Designing a minibinder against FdhD

A histidine sits midway along a strand of the target, the sulfur carrier protein FdhD from Betaproteobacteria. A 79-residue minibinder starts out hydrogen-bonded to this strand, backbone to backbone, with its third helix resting alongside.

Target sequence: MPYATVEVARCEGGGGDMALAFDDVAEEVPVALEYNGISHAVMLATPADLEDFAVGFSLTEGIVANARDVFEIDTQVGGQGIAVQLRIAGDAFARMKTRRRAMTGRTGCGLCGVESLSQVARMPAPVASTARFDGASLHAGFAELQQRQALLRHTGATHAAGWLRADGTVAFVREDVGRHNALDKLIGALARSGEPVADGAALVTSRASYEMVLKAASAGIGILAAVSGPTAMAVRLAEQAGVTLAGFVRPGRHVVYTHSARLLPPRC

Starting binder: GVTLEDLSLLMKGFAMAEEGYGEPLSSVLVNFDIEITAKELLKIYAYFMENKDEIKELYKKGEAEDEEILREISKKIFN

Predicted starting complex, target first:
């Protein structure tokens, strides 16, 4: 189950009034990704869309260059978490092992850290996006994304990622307690379905951190639009990688930080 | 199988990562040249998450590489 029901004490009015009730909270479980028998990562994730997650993570972390290099995915639920076992192309696996060896010598503390510290040295190729949207299409897309967030409506506590197609419709809505995981799930869904990424936009309900921009660019996504503002580091990466980065998307307004030509005025 | 050296390296890596961030870890990338399965990693991760204070204290005392201590921990995780 991607959520759990818990008993709570609900306080209203600020005067110490307490009532017993039930609330739904998003699940967060350890998910370990294993490649050709060797585990690479463990992440706390919402246990839904885990095949999408595994494919998306593999693409955005540079483990595989193409989803077709992932031959099989097997999911095994246990008491300690969920093992997602991938069988990938031998040359991709060999490159993964070589990169791990090199990175072991480069991190000063040998950290297996949040924010994918080992990725700081990796620069994605500039994206070749043909995507173009006006502001009205962007705003309508966000409204549709928010309306389609099933786990947010149920729990109030997930991030979402959605795909805005060239025709202005939203496809593939994915949710997770972690914003990076939601984006990986979206990217995996796009790749597994064969959805063309060159003419669409990724919409996220979180801020656009450096890692979010890095993941979008690694997947060839030319537009990343977020509810919050980015950091300066994220803006610099988006500029270098050819990603149109938009933030503070609200009904009727947004801010464009980089490569603004892809987000055209409605009436020009 | 997981060697005592691998276990020591992973426990130290987890402790250092959490100490450096000051928050519970929400994700961990295995940058070490270690060959373990997902099931083994999940068990070690679960043990670390349940015993953080004990493991961090072993690291501070310089006892995180003590073979007898590691053997006892390995037994608790896998047996």
């Amino acid at each position: 189950m991607p959520y759990a029901t818990v008993e709570v004490a609900r306080c209203e009015g600020g005067g110490g009034d307490m009532a017993l009730a039930f609330d739904d909270v998003a699940e967060e479980v350890p998910v370990a990704l294993e490649y050709n028998g060797i585990s690479h990562a463990v992440m706390l994730a919402t246990p839904a869309d885990l095949e999408d997650f595994a494919v998306g993570f593999s693409l955005t972390e540079g483990i595989v260059a193409n989803a077709r290099d992932v031959f099989e995915i097997d999911t095994q639920v246990g008491g300690q978490g969920i093992a997602v076992q991938l069988r990938i192309a031998g040359d991709a696996f060999a490159r993964m092992k070589t990169r791990r060896r090199a990175m072991t010598g480069r991190t000063g503390c040998g950290l297996c850290g949040v924010e994918s510290l080992s990725q700081v040295a990796r620069m994605p190729a500039p994206v070749a996006s043909t995507a173009r949207f006006d502001g009205a299409s962007l705003h309508a897309g966000f409204a549709e994304l928010q309306q389609r967030q099933a786990l947010l409506r149920h729990t109030g506590a997930t991030h979402a990622a959605g795909w805005l197609r060239a025709d202005g419709t939203v496809a593939f809505v994915r949710e997770d307690v972690g914003r990076h995981n939601a984006l990986d799930k979206l990217i995996g869904a796009l790749a597994r379905s064969g959805e063309p990424v060159a003419d669409g936009a990724a919409l996220v309900t979180s801020r656009a951190s450096y890692e979010m921009v890095l993941k979008a660019a690694s997947a060839g996504i030319g537009i990343l639009a977020a509810v919050s503002g980015p950091t300066a580091m994220a803006v610099r990466l988006a500029e270098q990688a050819g990603v149109t980065l938009a933030g503070f998307v609200r009904p009727g307004r947004h801010v464009v930080y980089t490569h603004s030509a892809r987000l055209l005025p409605p009436r020009c | 199988g997981v060697t005592l050296e691998d276990l020591s390296l992973l426990m130290k890596g987890f402790a250092m990562a959490e100490e450096g961030y000051g928050e519970p870890l929400s994700s961990v990338l295995v940058n070490f040249d270690i060959e373990i399965t997902a099931k083994e990693l999940l068990k070690i991760y679960a043990y670390f998450m349940e015993n953080k204070d004990e493991i961090k204290e072993l690291y501070k005392k310089g006892e995180a590489e003590d073979e007898e201590i590691l053997r006892e921990i390995s037994k608790k995780i896998f047996n």

All structures and outcomes here come from computation, and none from experiment. Each candidate mutates the running best, initially the starting binder.

Binder loop residue Phe32 touches target Gly110 and hydrogen-bonds through its backbone to target Arg100. What does Phe32Leu do?

Prediction: The modelled interface improves, making this the running best. Leucine keeps both contacts and adds target Leu111. The binder shifts, trading backbone bonds to target Val42 and Leu44 for packing of its Leu25 against target Val42 and Met43. The smaller side chain may let the loop settle more comfortably.

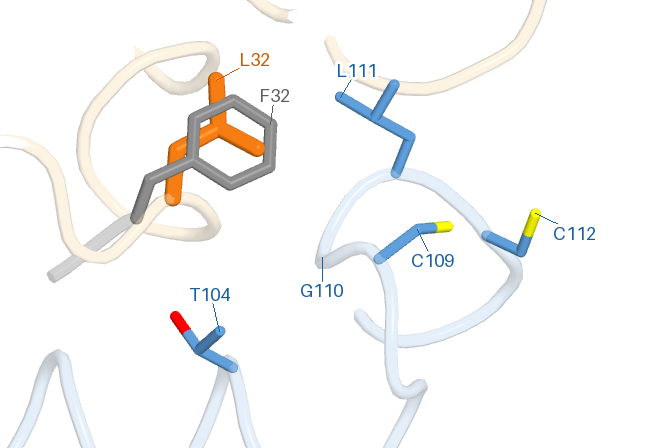
Phe32Leu, with the old side chain gray, the new one orange, and target residues including Gly110 and Leu111 blue. Dashes in these pictures mark polar contacts in a single prediction; some don't hold up in repeat predictions, and the text doesn't count them.

Binder Leu32 now touches target Gly110 and Leu111, while binder Glu63, in another loop, has no steady partner. What follows from Leu32Phe with Glu63Leu?

Prediction: Predicted binding is weaker, and neither mutation is kept. The binder moves, Phe32 retains only its backbone bond, and Leu63 makes no lasting contact. The previous result points to phenylalanine, though Leu63 may contribute.

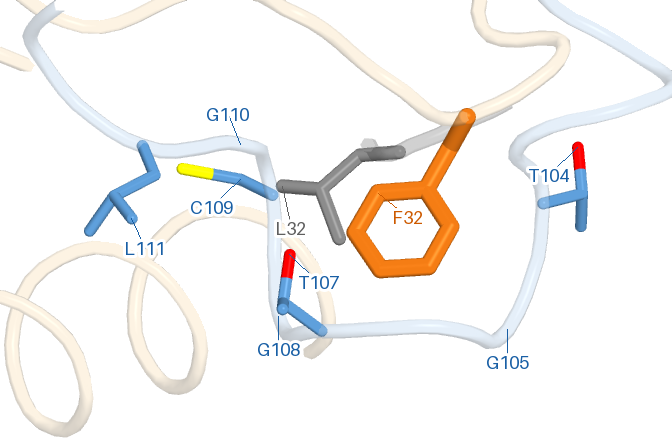
Leu32Phe near target Thr104, Gly110 and Leu111.

Ser26, in the binder's second helix, lies against target Met43. How does Ser26Met fare?

Prediction: Predicted affinity falls, so serine stays. Methionine still meets target Met43, but binder Leu25 loses that contact and binder Leu29 leaves target Ser39. The longer side chain may crowd its neighbours.

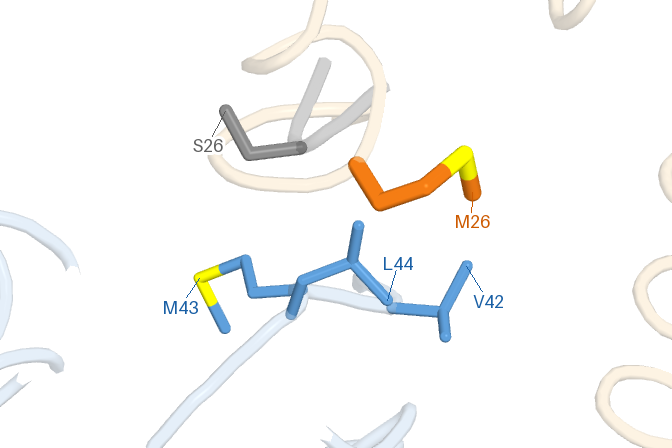
Ser26Met beside target Val42, Met43 and Leu44.

In the binder's first helix, Glu5 has no steady target contact and Leu9 only grazes target Leu111. What happens with Glu5Lys and Leu9Ala together?

Prediction: This candidate is predicted to bind more tightly, and both mutations carry forward. Neither new residue holds the target, and some packing disappears, including that of binder Leu32 on target Leu111. The contacts do not explain the gain, and neither mutation can be credited alone.

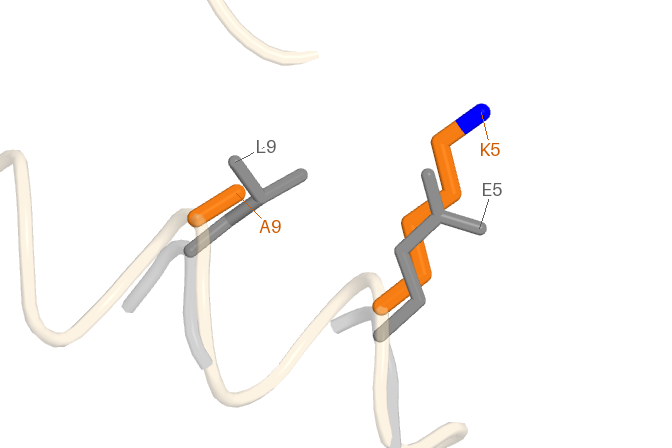
Leu9Ala and Glu5Lys, with no target residue close enough to draw.

Binder Leu32 is left with its backbone bond to target Arg100. What does Leu32Phe do by itself?

Prediction: Predicted binding is reduced, and leucine remains. Phenylalanine keeps the bond and reaches target Leu111, but binder Asp33 stops packing against target Thr104. The fit of the loop seems to matter more than reaching Leu111.

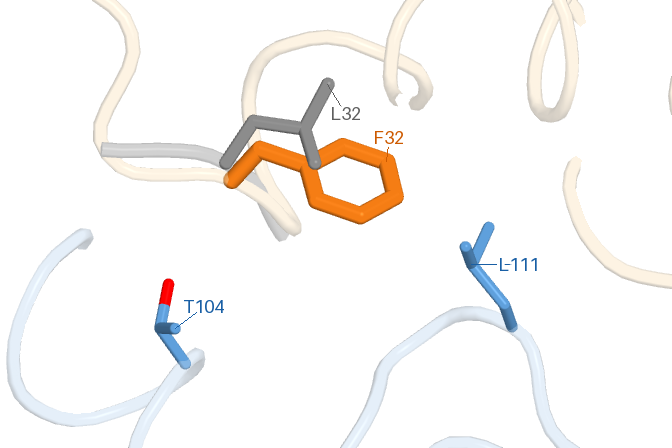
Leu32Phe with target Thr104 and Leu111.

Ala38, in the binder's third helix, nestles against target Glu34 and Ala83, its backbone bonding to target Glu34 and Ser39. What comes of Ala38Gly?

Prediction: The modelled interface deteriorates, so alanine stays. Glycine keeps only the Glu34 bond, the binder shifts, and its Ile36 and Thr37 lose bonds to target Ser39. Alanine's methyl group probably fills a small space and steadies the helix.

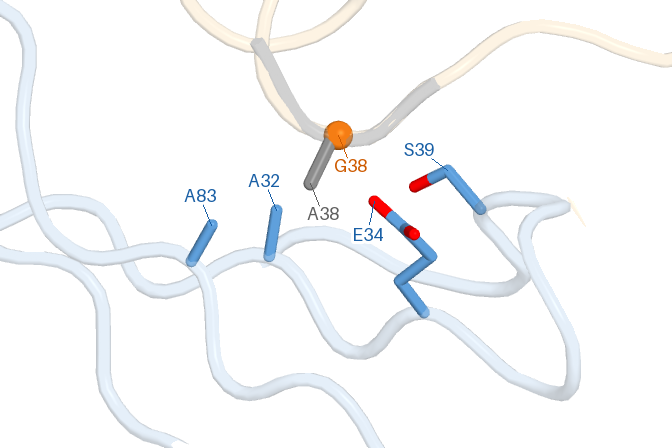
Ala38Gly among target Ala32, Glu34, Ser39 and Ala83.

Binder loop residue Ile36 pairs its backbone with target Ser39. How does Ile36Thr compare?

Prediction: Predicted affinity falls sharply, and the mutation is dropped. The Ser39 bonds survive, but the binder moves and its Phe14 and Leu25 leave target Val42. Isoleucine may support the binder's own packing in a way that smaller, polar threonine cannot.

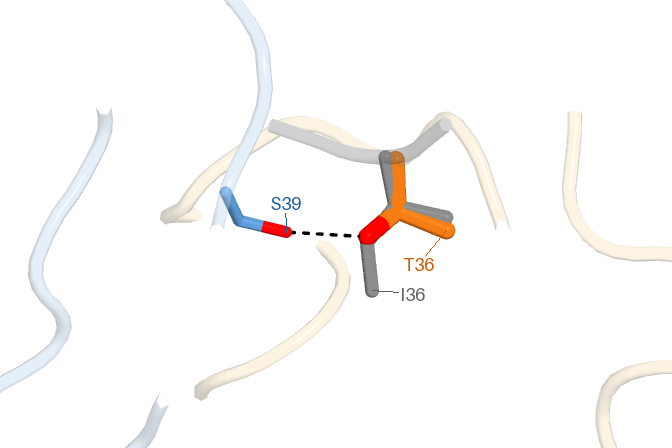
Ile36Thr next to target Ser39.

Leu29, in the binder's second helix, touches target Ser39 and His40, with a backbone bond to target Arg100. What is the effect of Leu29Val?

Prediction: Predicted binding is essentially unchanged, and the running best stands. In a shifted pose, valine touches target His40 and Val114 and pairs with the backbone of target Cys112. Gains along that target loop appear to offset lost packing at target Val42 and Met43.

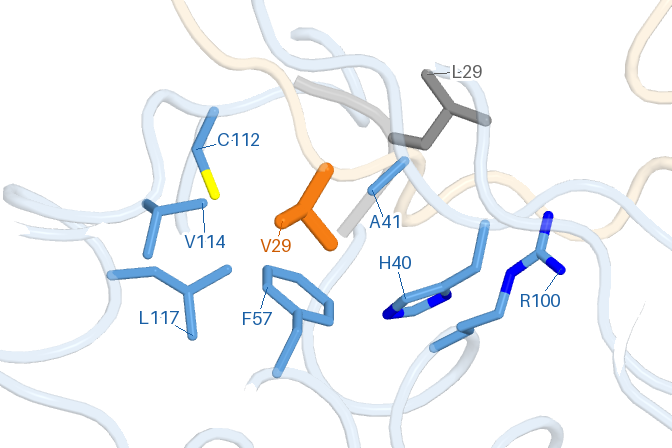
Leu29Val with target His40, Cys112 and Val114.

Binder loop residue Asn31 only brushes target Met103 and Thr104. What does Asn31Gln bring?

Prediction: The candidate is predicted to bind far more weakly and is set aside. Glutamine reaches target Leu111 and Leu117 as the binder repositions. Its extra length may displace the loop, but the contacts leave so large a loss unexplained.

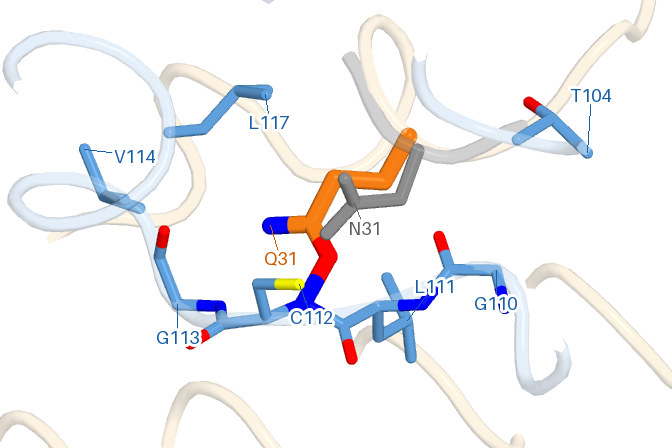
Asn31Gln near target Thr104, Leu111 and Leu117.

Binder Ala38 rests against target Glu34 and Ala83. What happens with Ala38Phe?

Prediction: The modelled interface deteriorates severely, and alanine is retained. The binder cannot be placed reliably, so no new contacts can be described. The ring is probably too large for this space.

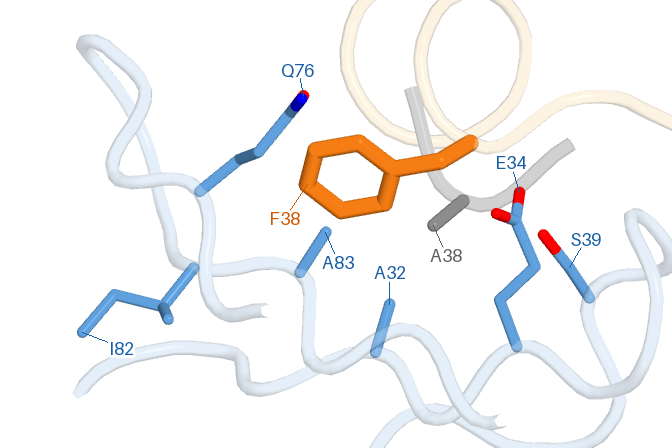
Ala38Phe with target Ala32, Glu34, Ser39 and Ala83.

From the same spot, binder Ala38 also makes backbone bonds to target Glu34 and Ser39. How does Ala38Ser fare?

Prediction: Predicted affinity holds about level, so alanine stays. Serine hydrogen-bonds to both residues, while binder Ile36 and Thr37 lose bonds to target Ser39. A small hydroxyl group seems to fit, but merely exchanges one set of bonds for another.

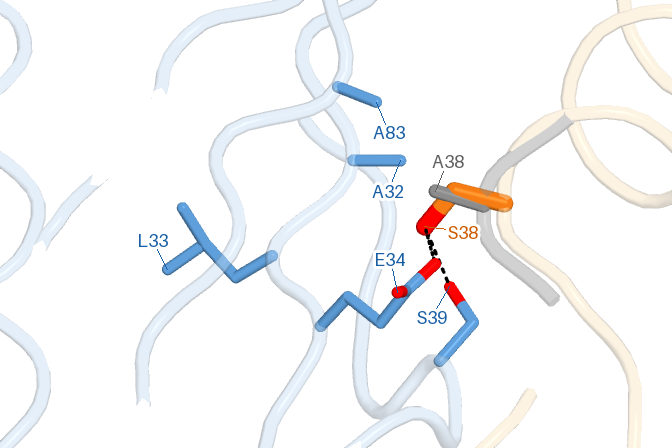
Ala38Ser beside target Glu34, Ser39 and Ala83.

Phe14, in the binder's first helix, leans on target Val42. What does Phe14Ile do?

Prediction: Predicted binding is much weaker, and phenylalanine is kept. Isoleucine has no steady target contact, and binder Leu29, Ile36 and Thr37 lose contacts with target Ser39. Though hydrophobic, it probably lacks the ring's reach.

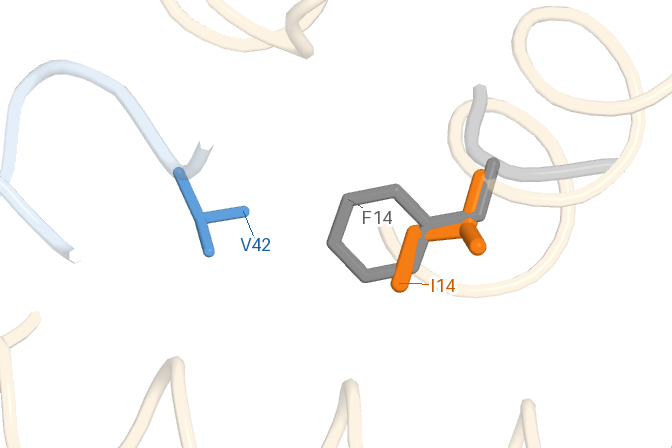
Phe14Ile near target Val42.

Binder loop residue Pro24 has no lasting target contact, and binder Leu32 bonds through its backbone to target Arg100. What follows from Pro24Ala with Leu32Phe?

Prediction: Predicted affinity falls, and the pair is discarded. Ala24 finds no partner, Phe32 only skims target Thr104, and binder Glu23 approaches the like-charged target Glu211. The loss agrees with Leu32Phe alone, leaving the effect of Pro24Ala unknown.

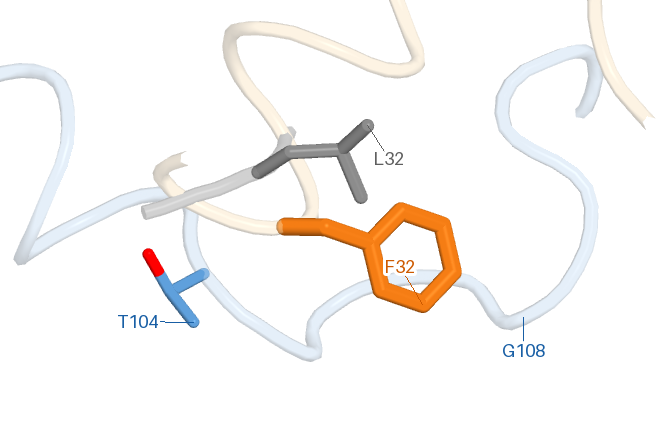
Leu32Phe near target Thr104 and Gly108.

Binder Leu29 sits against target Ser39 and His40. What comes of Leu29Tyr?

Prediction: Predicted binding is reduced, so leucine remains. Tyrosine touches target Ala41, Phe57, Val114 and Leu117 and hydrogen-bonds to target Glu61 and Cys112. However, the binder shifts and loses packing on target Val42 and Met43. Accommodating the large polar ring may cost more than its contacts return.

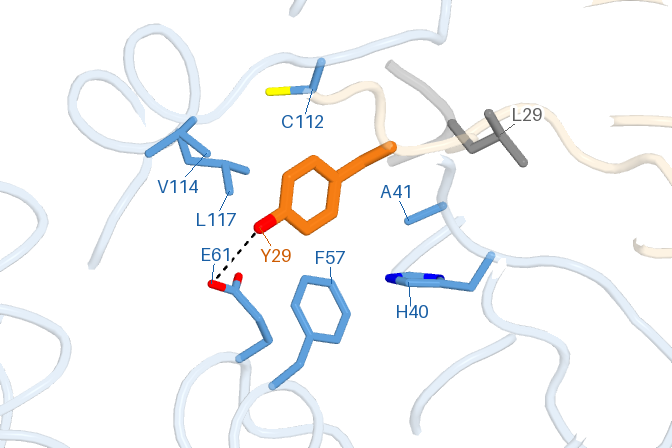
Leu29Tyr among target Ala41, Phe57, Glu61, Cys112, Val114 and Leu117.

Besides touching target Ser39 and His40, binder Leu29 has its backbone bond to target Arg100. How does Leu29Ile compare?

Prediction: Predicted binding is about the same, and the running best stands. Isoleucine contacts target His40 and Ala41, suggesting that a similarly sized aliphatic side chain serves about equally well.

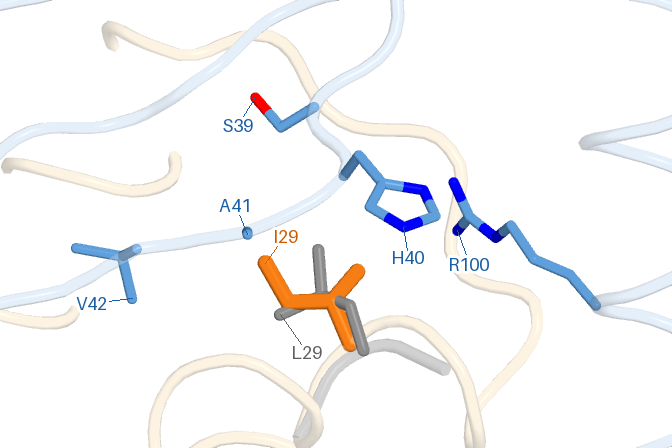
Leu29Ile with target Ser39, His40, Ala41 and Arg100.

Binder loop residue Val30 makes only glancing contact with target His40, Arg100 and Met103. What is the effect of Val30Ser?

Prediction: Predicted affinity rises, giving a new running best. Serine lies against target His40 and pairs with its backbone, as valine did in the starting pose. A small, unbranched side chain may let the loop approach the strand again.

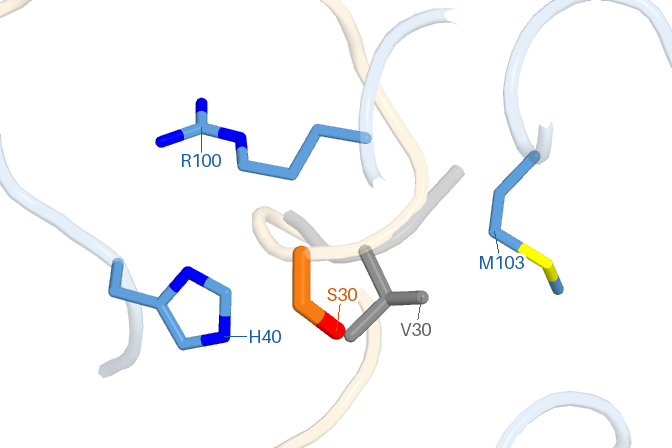
Val30Ser beside target His40, Arg100 and Met103.

Binder Phe14 still rests on target Val42. What happens with Phe14Ser?

Prediction: Predicted binding is greatly reduced, and the mutation is dropped. Ser14 makes no steady contact. Although binder Ser26 gains a bond to the backbone of target Val42, packing on target Met43 and the pairing of binder Ser30 with target His40 are lost. As with isoleucine, removing the ring seems to loosen the wider interface.

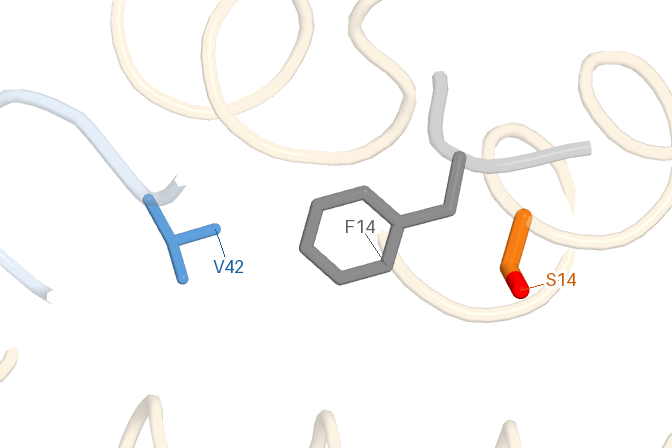
Phe14Ser near target Val42.

The best design overall carries Glu5Lys, Leu9Ala, Val30Ser and Phe32Leu. Its predicted binding is much stronger than that of the starting binder, and its interface is modelled with confidence.

Final binder: GVTLKDLSALMKGFAMAEEGYGEPLSSVLSNLDIEITAKELLKIYAYFMENKDEIKELYKKGEAEDEEILREISKKIFN

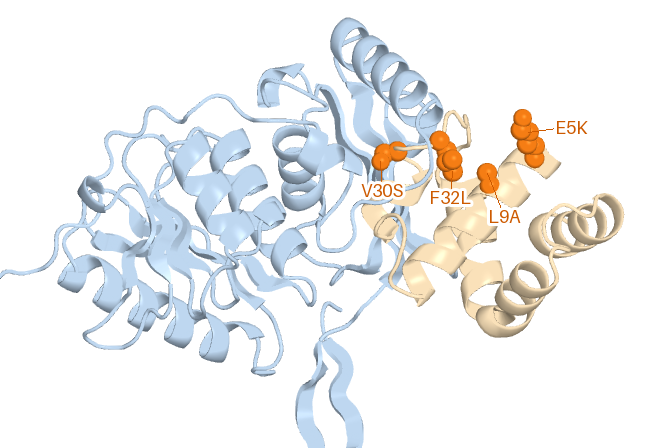
The final complex, with the target pale blue, the binder pale orange and the mutated side chains as orange spheres.

The predictions favor a binder that follows the target's strand, with binder Ser30 and Ile36 pairing with the backbones of target His40 and Ser39. Hydrophobic side chains flank these bonds: binder Phe14, Leu25 and Leu41 cover target Val42, and binder Leu42 meets target Pro30, Ala32 and Ala83. Binder Asp33 adds a salt bridge to target Arg101, though positions 25, 33, 41 and 42 are untested.

On the binder, the preferred side chains are an aromatic ring at 14, an aliphatic group at 29, serine at 30, leucine at 32 and alanine or serine at 38. The predictions argue against shrinking Phe14, lengthening Ser26 or Asn31, placing threonine at 36 or glycine at 38, and putting aromatic rings at 29, 32 or 38, even where they add contacts.